Q: The target is a ferrous iron transporter FeoA-like domain-containing protein from Fusobacteriota.

Target sequence: MACPITFAESNKTLKIVKILGGDRAKSKLLDRGLRVGEYLSMSKGSCRGNIILKTKTSKYAVGFGLASKIIVDEV

Starting nanobody, numbered sequentially along the chain: EVQLVESGGGLVQAGGSLRLSCAASGSTLGEYLTRWYRQAPGKQRELVASIYSDGDIYYVDSVKGRFTISRDNAENTLYLQMNSLKPEDTAVYYCWDLSSSDSYPYYWGQGTQVTVSS

A: All structures and outcomes here are predictions from a structural model, plausible but not verified by measurement.

Q: What does Ser103Ala, in the nanobody's CDR3, do to the starting design?

A: Predicted binding is essentially unchanged. Neither serine nor alanine keeps a steady contact with the target, so the hydroxyl seems dispensable here. Neighboring Asp102 loses touch with the target's Leu20 at no evident cost. The starting design remains the baseline.

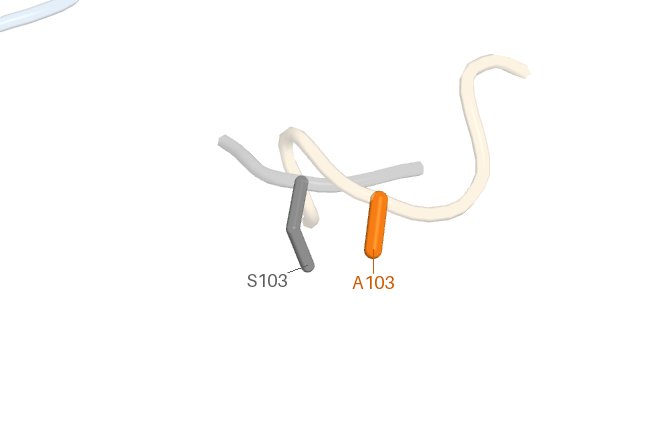
Ser103Ala, with no target residue near enough to draw; close-ups show old side chains in gray, new ones in orange and target residues in blue. Each close-up shows one of several predicted models, with close polar atoms joined by dashes; the text counts only contacts that most of the models share.

Q: How about Tyr52Val and Asp56Val in CDR2, with Leu98Asp and Ser100Thr in CDR3?

A: This mutant ranks far worse, and the model cannot place it reliably. In the baseline, Tyr52 lies against the target's Lys15, Val17 and Asp73 and hydrogen-bonds to that aspartate. Asp56 forms a salt bridge with the target's Lys15 and a hydrogen bond with its Tyr39. Valine can make none of those polar bonds. Leu98 rests on the target's Val17 and Lys18, where burying a charge may be costly, while Ser100 only grazes Lys18. The blame cannot be divided among the four.

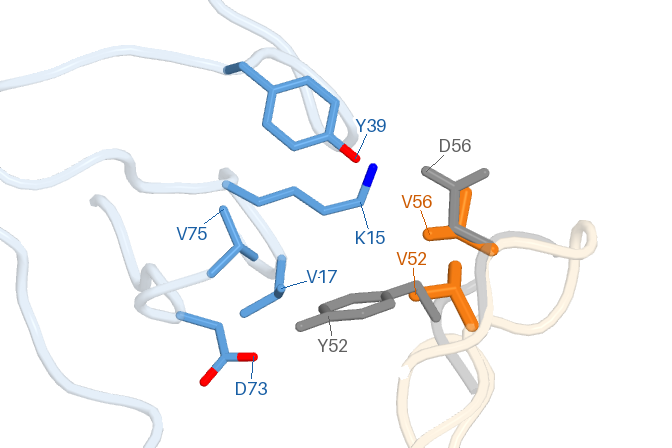
Tyr52Val and Asp56Val laid onto the baseline's pose, with target Lys15, Val17, Tyr39, Asp73 and Val75.

Q: And Tyr32His and Leu33Asp in CDR1, together with Tyr52Leu and Tyr106Glu?

A: Predicted binding is sharply reduced, with no dependable pose. Tyr32 had leaned on the target's Lys18, Leu33 on its Asp73 and Tyr106 on its Met1. An aspartate at 33 would probably be repelled by Asp73, just as leucine at 52 gives up the hydrogen bond to it. Glutamate is also an unlikely partner for methionine. Any of these could contribute.

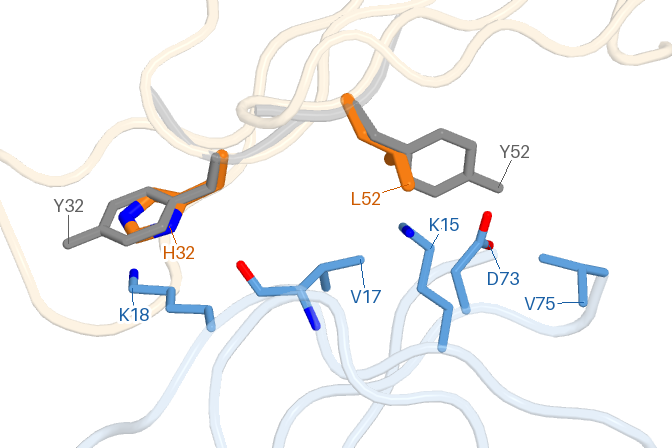
Tyr52Leu and Tyr32His laid onto the baseline's pose, with target Lys15, Val17, Lys18, Asp73 and Val75.

Q: What happens with Arg35Lys, in CDR1?

A: The mutant is expected to be a stronger binder and becomes the baseline. Lysine keeps the salt bridge that arginine made with the target's Asp73. Elsewhere, Leu98 gains contact with the target's Ala2, and Asp102 loses contact with its Leu20. The smaller charged group may fit more easily, though the contacts do not establish that.

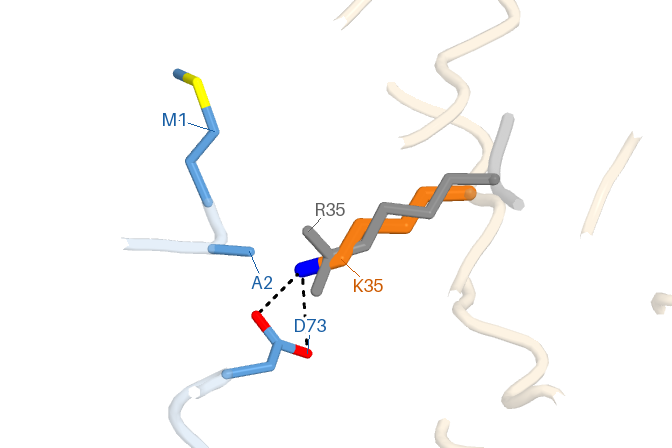
Arg35Lys, with target Met1, Ala2 and Asp73.

Q: What if that baseline takes Tyr52Thr, Asp56Asn, Leu98Ser and Ser100Glu?

A: It ranks much worse, and no trustworthy complex emerges. Threonine has a hydroxyl but probably lacks the reach to replace Tyr52 across the target's Lys15, Val17 and Asp73. Asparagine cannot keep the salt bridge to Lys15, and serine offers little of the nonpolar surface that Leu98 laid against the target's Ala2 and Lys18. Ser100 had little contact to lose. No single cause is isolated.

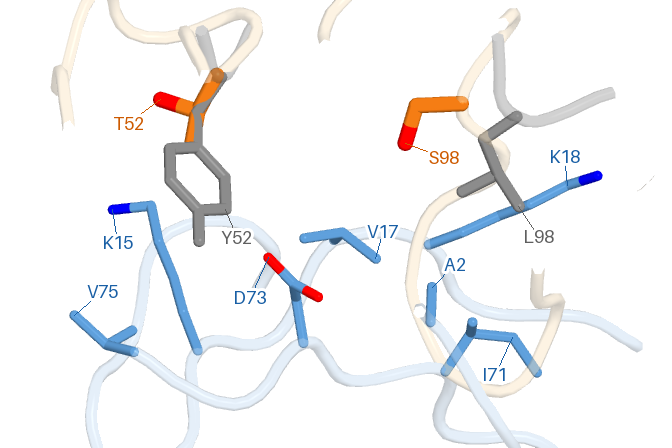
Tyr52Thr and Leu98Ser laid onto the baseline's pose, with target Ala2, Lys15, Val17, Lys18, Ile71, Asp73 and Val75.

Q: How does Tyr32Leu fare alongside Pro105Gly?

A: Predicted binding is improved, and both mutations carry forward. Leucine takes over tyrosine's contact with the target's Lys18, whose long carbon stem can accommodate either. Position 105, in CDR3, has no steady contact before or after. The gains appear elsewhere: Leu33 reaches the target's Val17, Tyr37 hydrogen-bonds to the backbone of its Met1, and Tyr58 to its Tyr39. Asp56 lies less closely against the target's Lys15. Glycine may let CDR3 settle differently, but the two mutations cannot be credited separately.

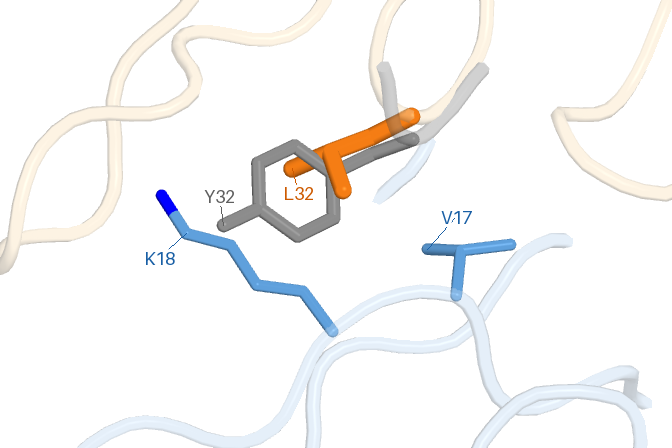
Tyr32Leu, with target Val17 and Lys18.

Q: What comes of Leu32Ile, Leu33Met, Ser100Val and Ser101Lys?

A: A far weaker binder is expected, and its placement is uncertain. Leu32 had touched the target's Lys18, and Leu33 its Val17 and Asp73; their replacements stay hydrophobic but change shape. Ser101 had hydrogen-bonded to Lys18 through its backbone. Lysine retains that backbone but would bring a positive charge near another, and valine at the lightly engaged position 100 might constrain the loop. These remain possibilities only.

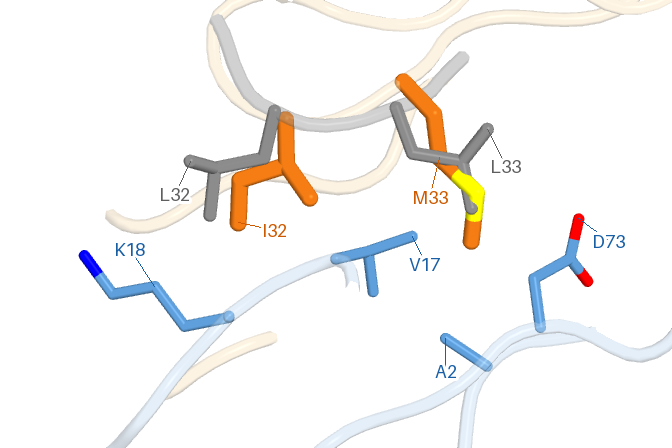
Leu33Met and Leu32Ile, with target Ala2, Val17, Lys18 and Asp73.

Q: What about Ser50Asn alone, in CDR2?

A: Predicted binding is reduced. Serine only brushes the target's Asp73, whereas asparagine hydrogen-bonds to it, and the framework's Trp108 gains contact with the target's Met1. Those additions do not explain the decline. Asp73 already has Lys35 and Tyr52 of the nanobody as partners, so a further group may crowd the site or shed water without enough return.

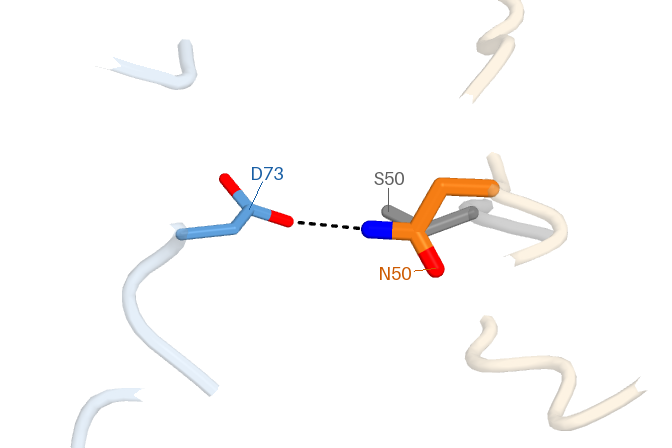
Ser50Asn, with target Asp73.

Q: And Leu98Phe?

A: That mutant ranks worse. Leucine touches the target's Ala2, Val17 and Lys18; phenylalanine trades Val17 for Ile71. Trp108 gains the target's Met1, but Leu33 loses Val17, and two hydrogen bonds disappear: from Tyr37 to the Met1 backbone, and from the Ser99 backbone to Lys18. The larger ring seems to push its neighbors out of position.

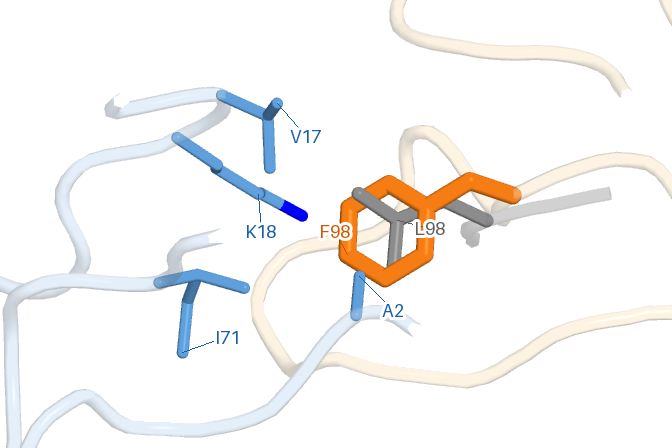
Leu98Phe, with target Ala2, Val17, Lys18 and Ile71.

Q: What does Asp56Asn do by itself?

A: Predicted binding stays about level, so the baseline is kept. The salt bridge to the target's Lys15 and the hydrogen bond to its Tyr39 fade to glancing contacts. Tyr58 also loses its hold on the target's Tyr39 and Val75. These interactions apparently add little, perhaps because the nanobody's Asp54 also pairs with Lys15. It suggests that Asp56Asn alone did not cause the earlier large decline.

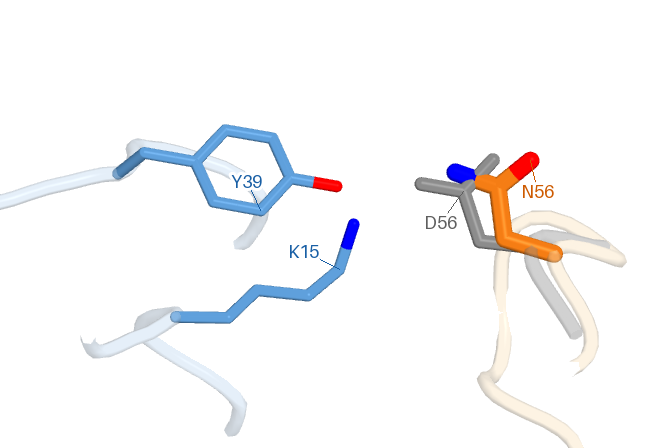
Asp56Asn, with target Lys15 and Tyr39.

Q: How do Leu32Tyr, Ser99Tyr, Ser101Thr and Tyr104Phe work out together?

A: The mutant ranks better, and all four enter the baseline. The restored Tyr32 still lies against the target's Lys18. Positions 99 and 101 keep their hydrogen bonds to Lys18, which use the nanobody's backbone and so can survive a change of side chain. Phe104 gives up tyrosine's hydrogen bond to the backbone of the target's Ala2 but still covers its Ala2, Cys3, Pro4 and Ile71. That largely nonpolar patch plausibly suits a plain ring. Trp108 gains the target's Met1, while Leu98 loses Ala2 and Val17. Which mutation supplies the gain is unresolved.

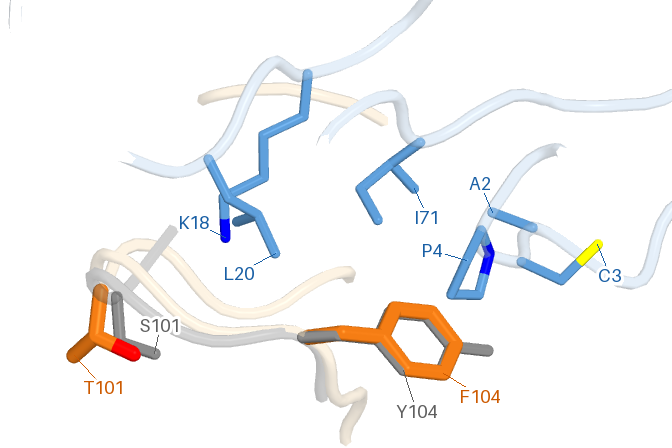
Tyr104Phe and Ser101Thr, with target Ala2, Cys3, Pro4, Lys18, Leu20 and Ile71.

Q: What is the effect of Tyr32Trp, Lys35His, Ser103Tyr and Phe104Leu?

A: Predicted binding is greatly reduced, and the model finds no convincing arrangement. Histidine, shorter and mostly neutral, is unlikely to preserve Lys35's salt bridge with the target's Asp73. Leucine would cover less of Phe104's patch. Meanwhile, bulk is added at two positions touching the target's Lys18: Tyr32, and Ser103, whose backbone hydrogen-bonds to it in this baseline. Lost contacts and crowding could both matter.

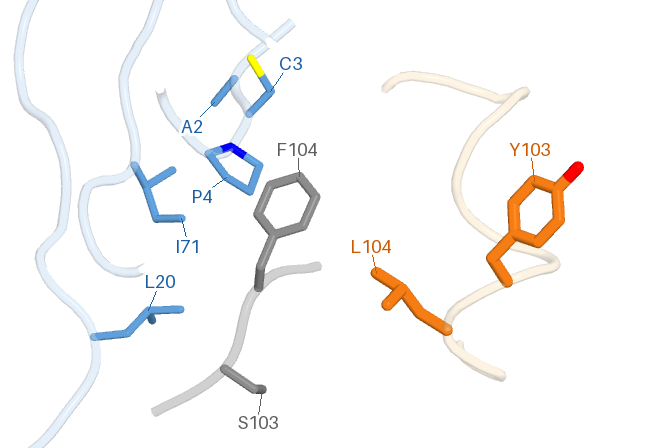
Phe104Leu and Ser103Tyr laid onto the baseline's pose, with target Ala2, Cys3, Pro4, Leu20 and Ile71.

Q: And the pair Lys35Gln and Phe104Val?

A: This ranks far worse too, again without a reliable pose. Uncharged glutamine cannot form a salt bridge with the target's Asp73, and valine is probably too small to span the target surface from Ala2 and Pro4 to Ile71. At least one of these positions appears important, but the pair does not reveal which.

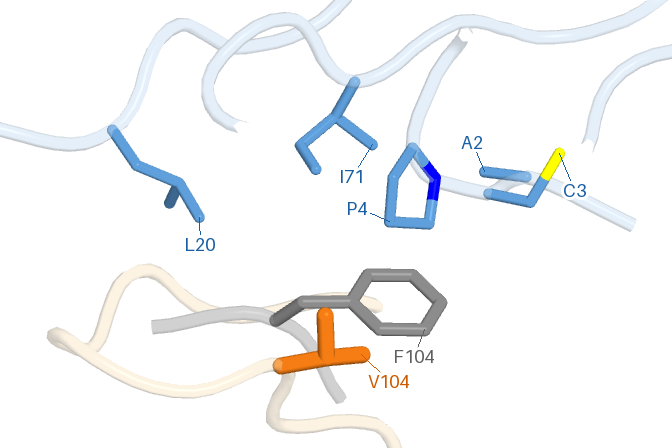
Phe104Val laid onto the baseline's pose, with target Ala2, Cys3, Pro4, Leu20 and Ile71.

Q: What do Leu33Val and Tyr106His give?

A: The expected result is a weaker binder. Valine touches the target's Val17 in place of the Asp73 that leucine reached. Histidine keeps contact with the target's Met1, though with a smaller, more polar ring. Tyr32 gains Val17 and Asp56 closes on the target's Lys15, but Trp96 loses its contact with the target's Ala2. Either smaller side chain may fill the interface less well.

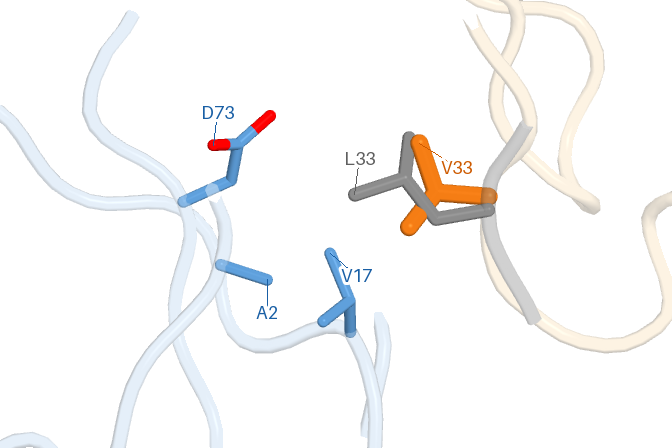
Leu33Val, with target Ala2, Val17 and Asp73.

Q: How about Tyr32Ala with Phe104His?

A: Predicted binding is reduced by a wide margin. Alanine leaves the target's Lys18 and only skims its Val17. Histidine retains the target's Pro4 and Ile71 but loses Ala2 and Cys3. Closer contact between Asp56 and the target's Lys15 does not compensate. Both mutations remove nonpolar contact, a likely cause, though their shares are unknown.

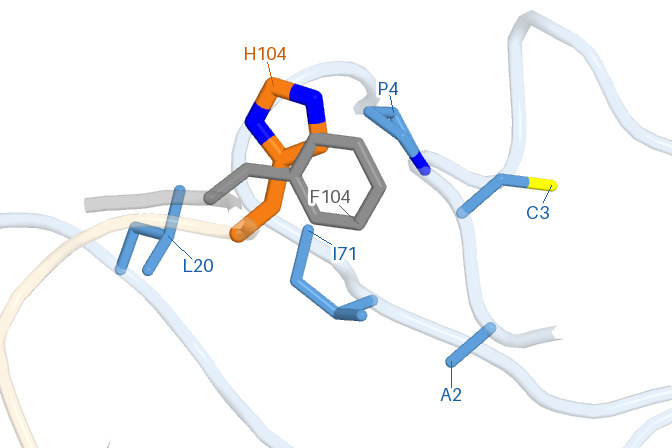
Phe104His, with target Ala2, Cys3, Pro4, Leu20 and Ile71.

Q: What happens with Leu98Tyr and Ser100Leu?

A: The mutant ranks much worse. Tyr98 keeps the target's Lys18 and adds its Ile71, while position 100 still hardly meets Lys18. Tyr32 gains a hydrogen bond to Lys18, and Asp56 draws closer to the target's Lys15. However, Trp96 loses the target's Ala2, the Tyr99 backbone loses its bond to Lys18, and Asp102 loses its bond to the backbone of the target's Gly21. The echo of Leu98Phe suggests that a ring at 98 displaces CDR3, although Leu100 may contribute.

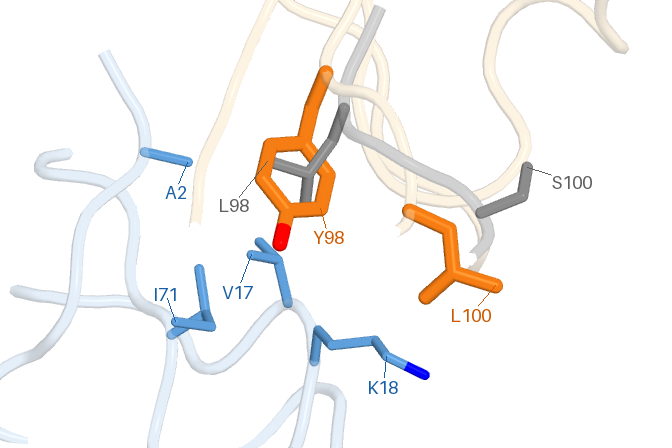
Leu98Tyr and Ser100Leu, with target Ala2, Val17, Lys18 and Ile71.

Q: Which design comes out best overall?

A: The one carrying Arg35Lys, Ser99Tyr, Ser101Thr, Tyr104Phe and Pro105Gly, with position 32 back at tyrosine. It ranks far better than the start, and its interface is predicted with confidence.

Final sequence: EVQLVESGGGLVQAGGSLRLSCAASGSTLGEYLTKWYRQAPGKQRELVASIYSDGDIYYVDSVKGRFTISRDNAENTLYLQMNSLKPEDTAVYYCWDLYSTDSFGYYWGQGTQVTVSS

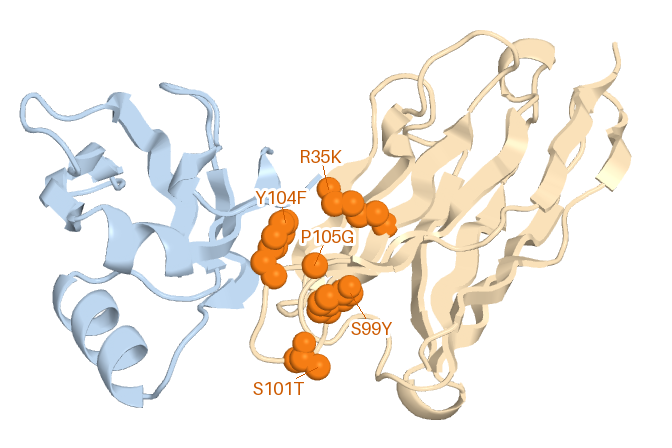
The whole final complex, with the target pale blue, the nanobody pale orange and side chains that differ from the start as orange spheres.

Q: What does this target want from a binder?

A: The predictions favor attention to three areas, though much of the evidence comes from combined mutations.

Around the target's Asp73, they favor a positive charge at binder position 35, lysine over arginine, flanked by Leu33 and Tyr52, with a small serine at 50. Asp54 and Asp56 pair with the target's Lys15, although the charge at 56 appears optional.

At the target's Lys18, they favor tyrosine or leucine at binder position 32, leucine at 98, and a CDR3 shape that presents the backbone of 99, 101 and 103 for hydrogen bonding.

Over the target's N-terminal loop and Ile71, they favor a phenylalanine or tyrosine ring at binder position 104, with Trp96, Tyr106 and Trp108 against the target's Met1.

They argue against aromatic rings at 98 and asparagine at 50, and less directly against losing the charge at 35 or shrinking 33, 52 or 104. An added contact is not enough in itself: several mutants gain one and still rank worse.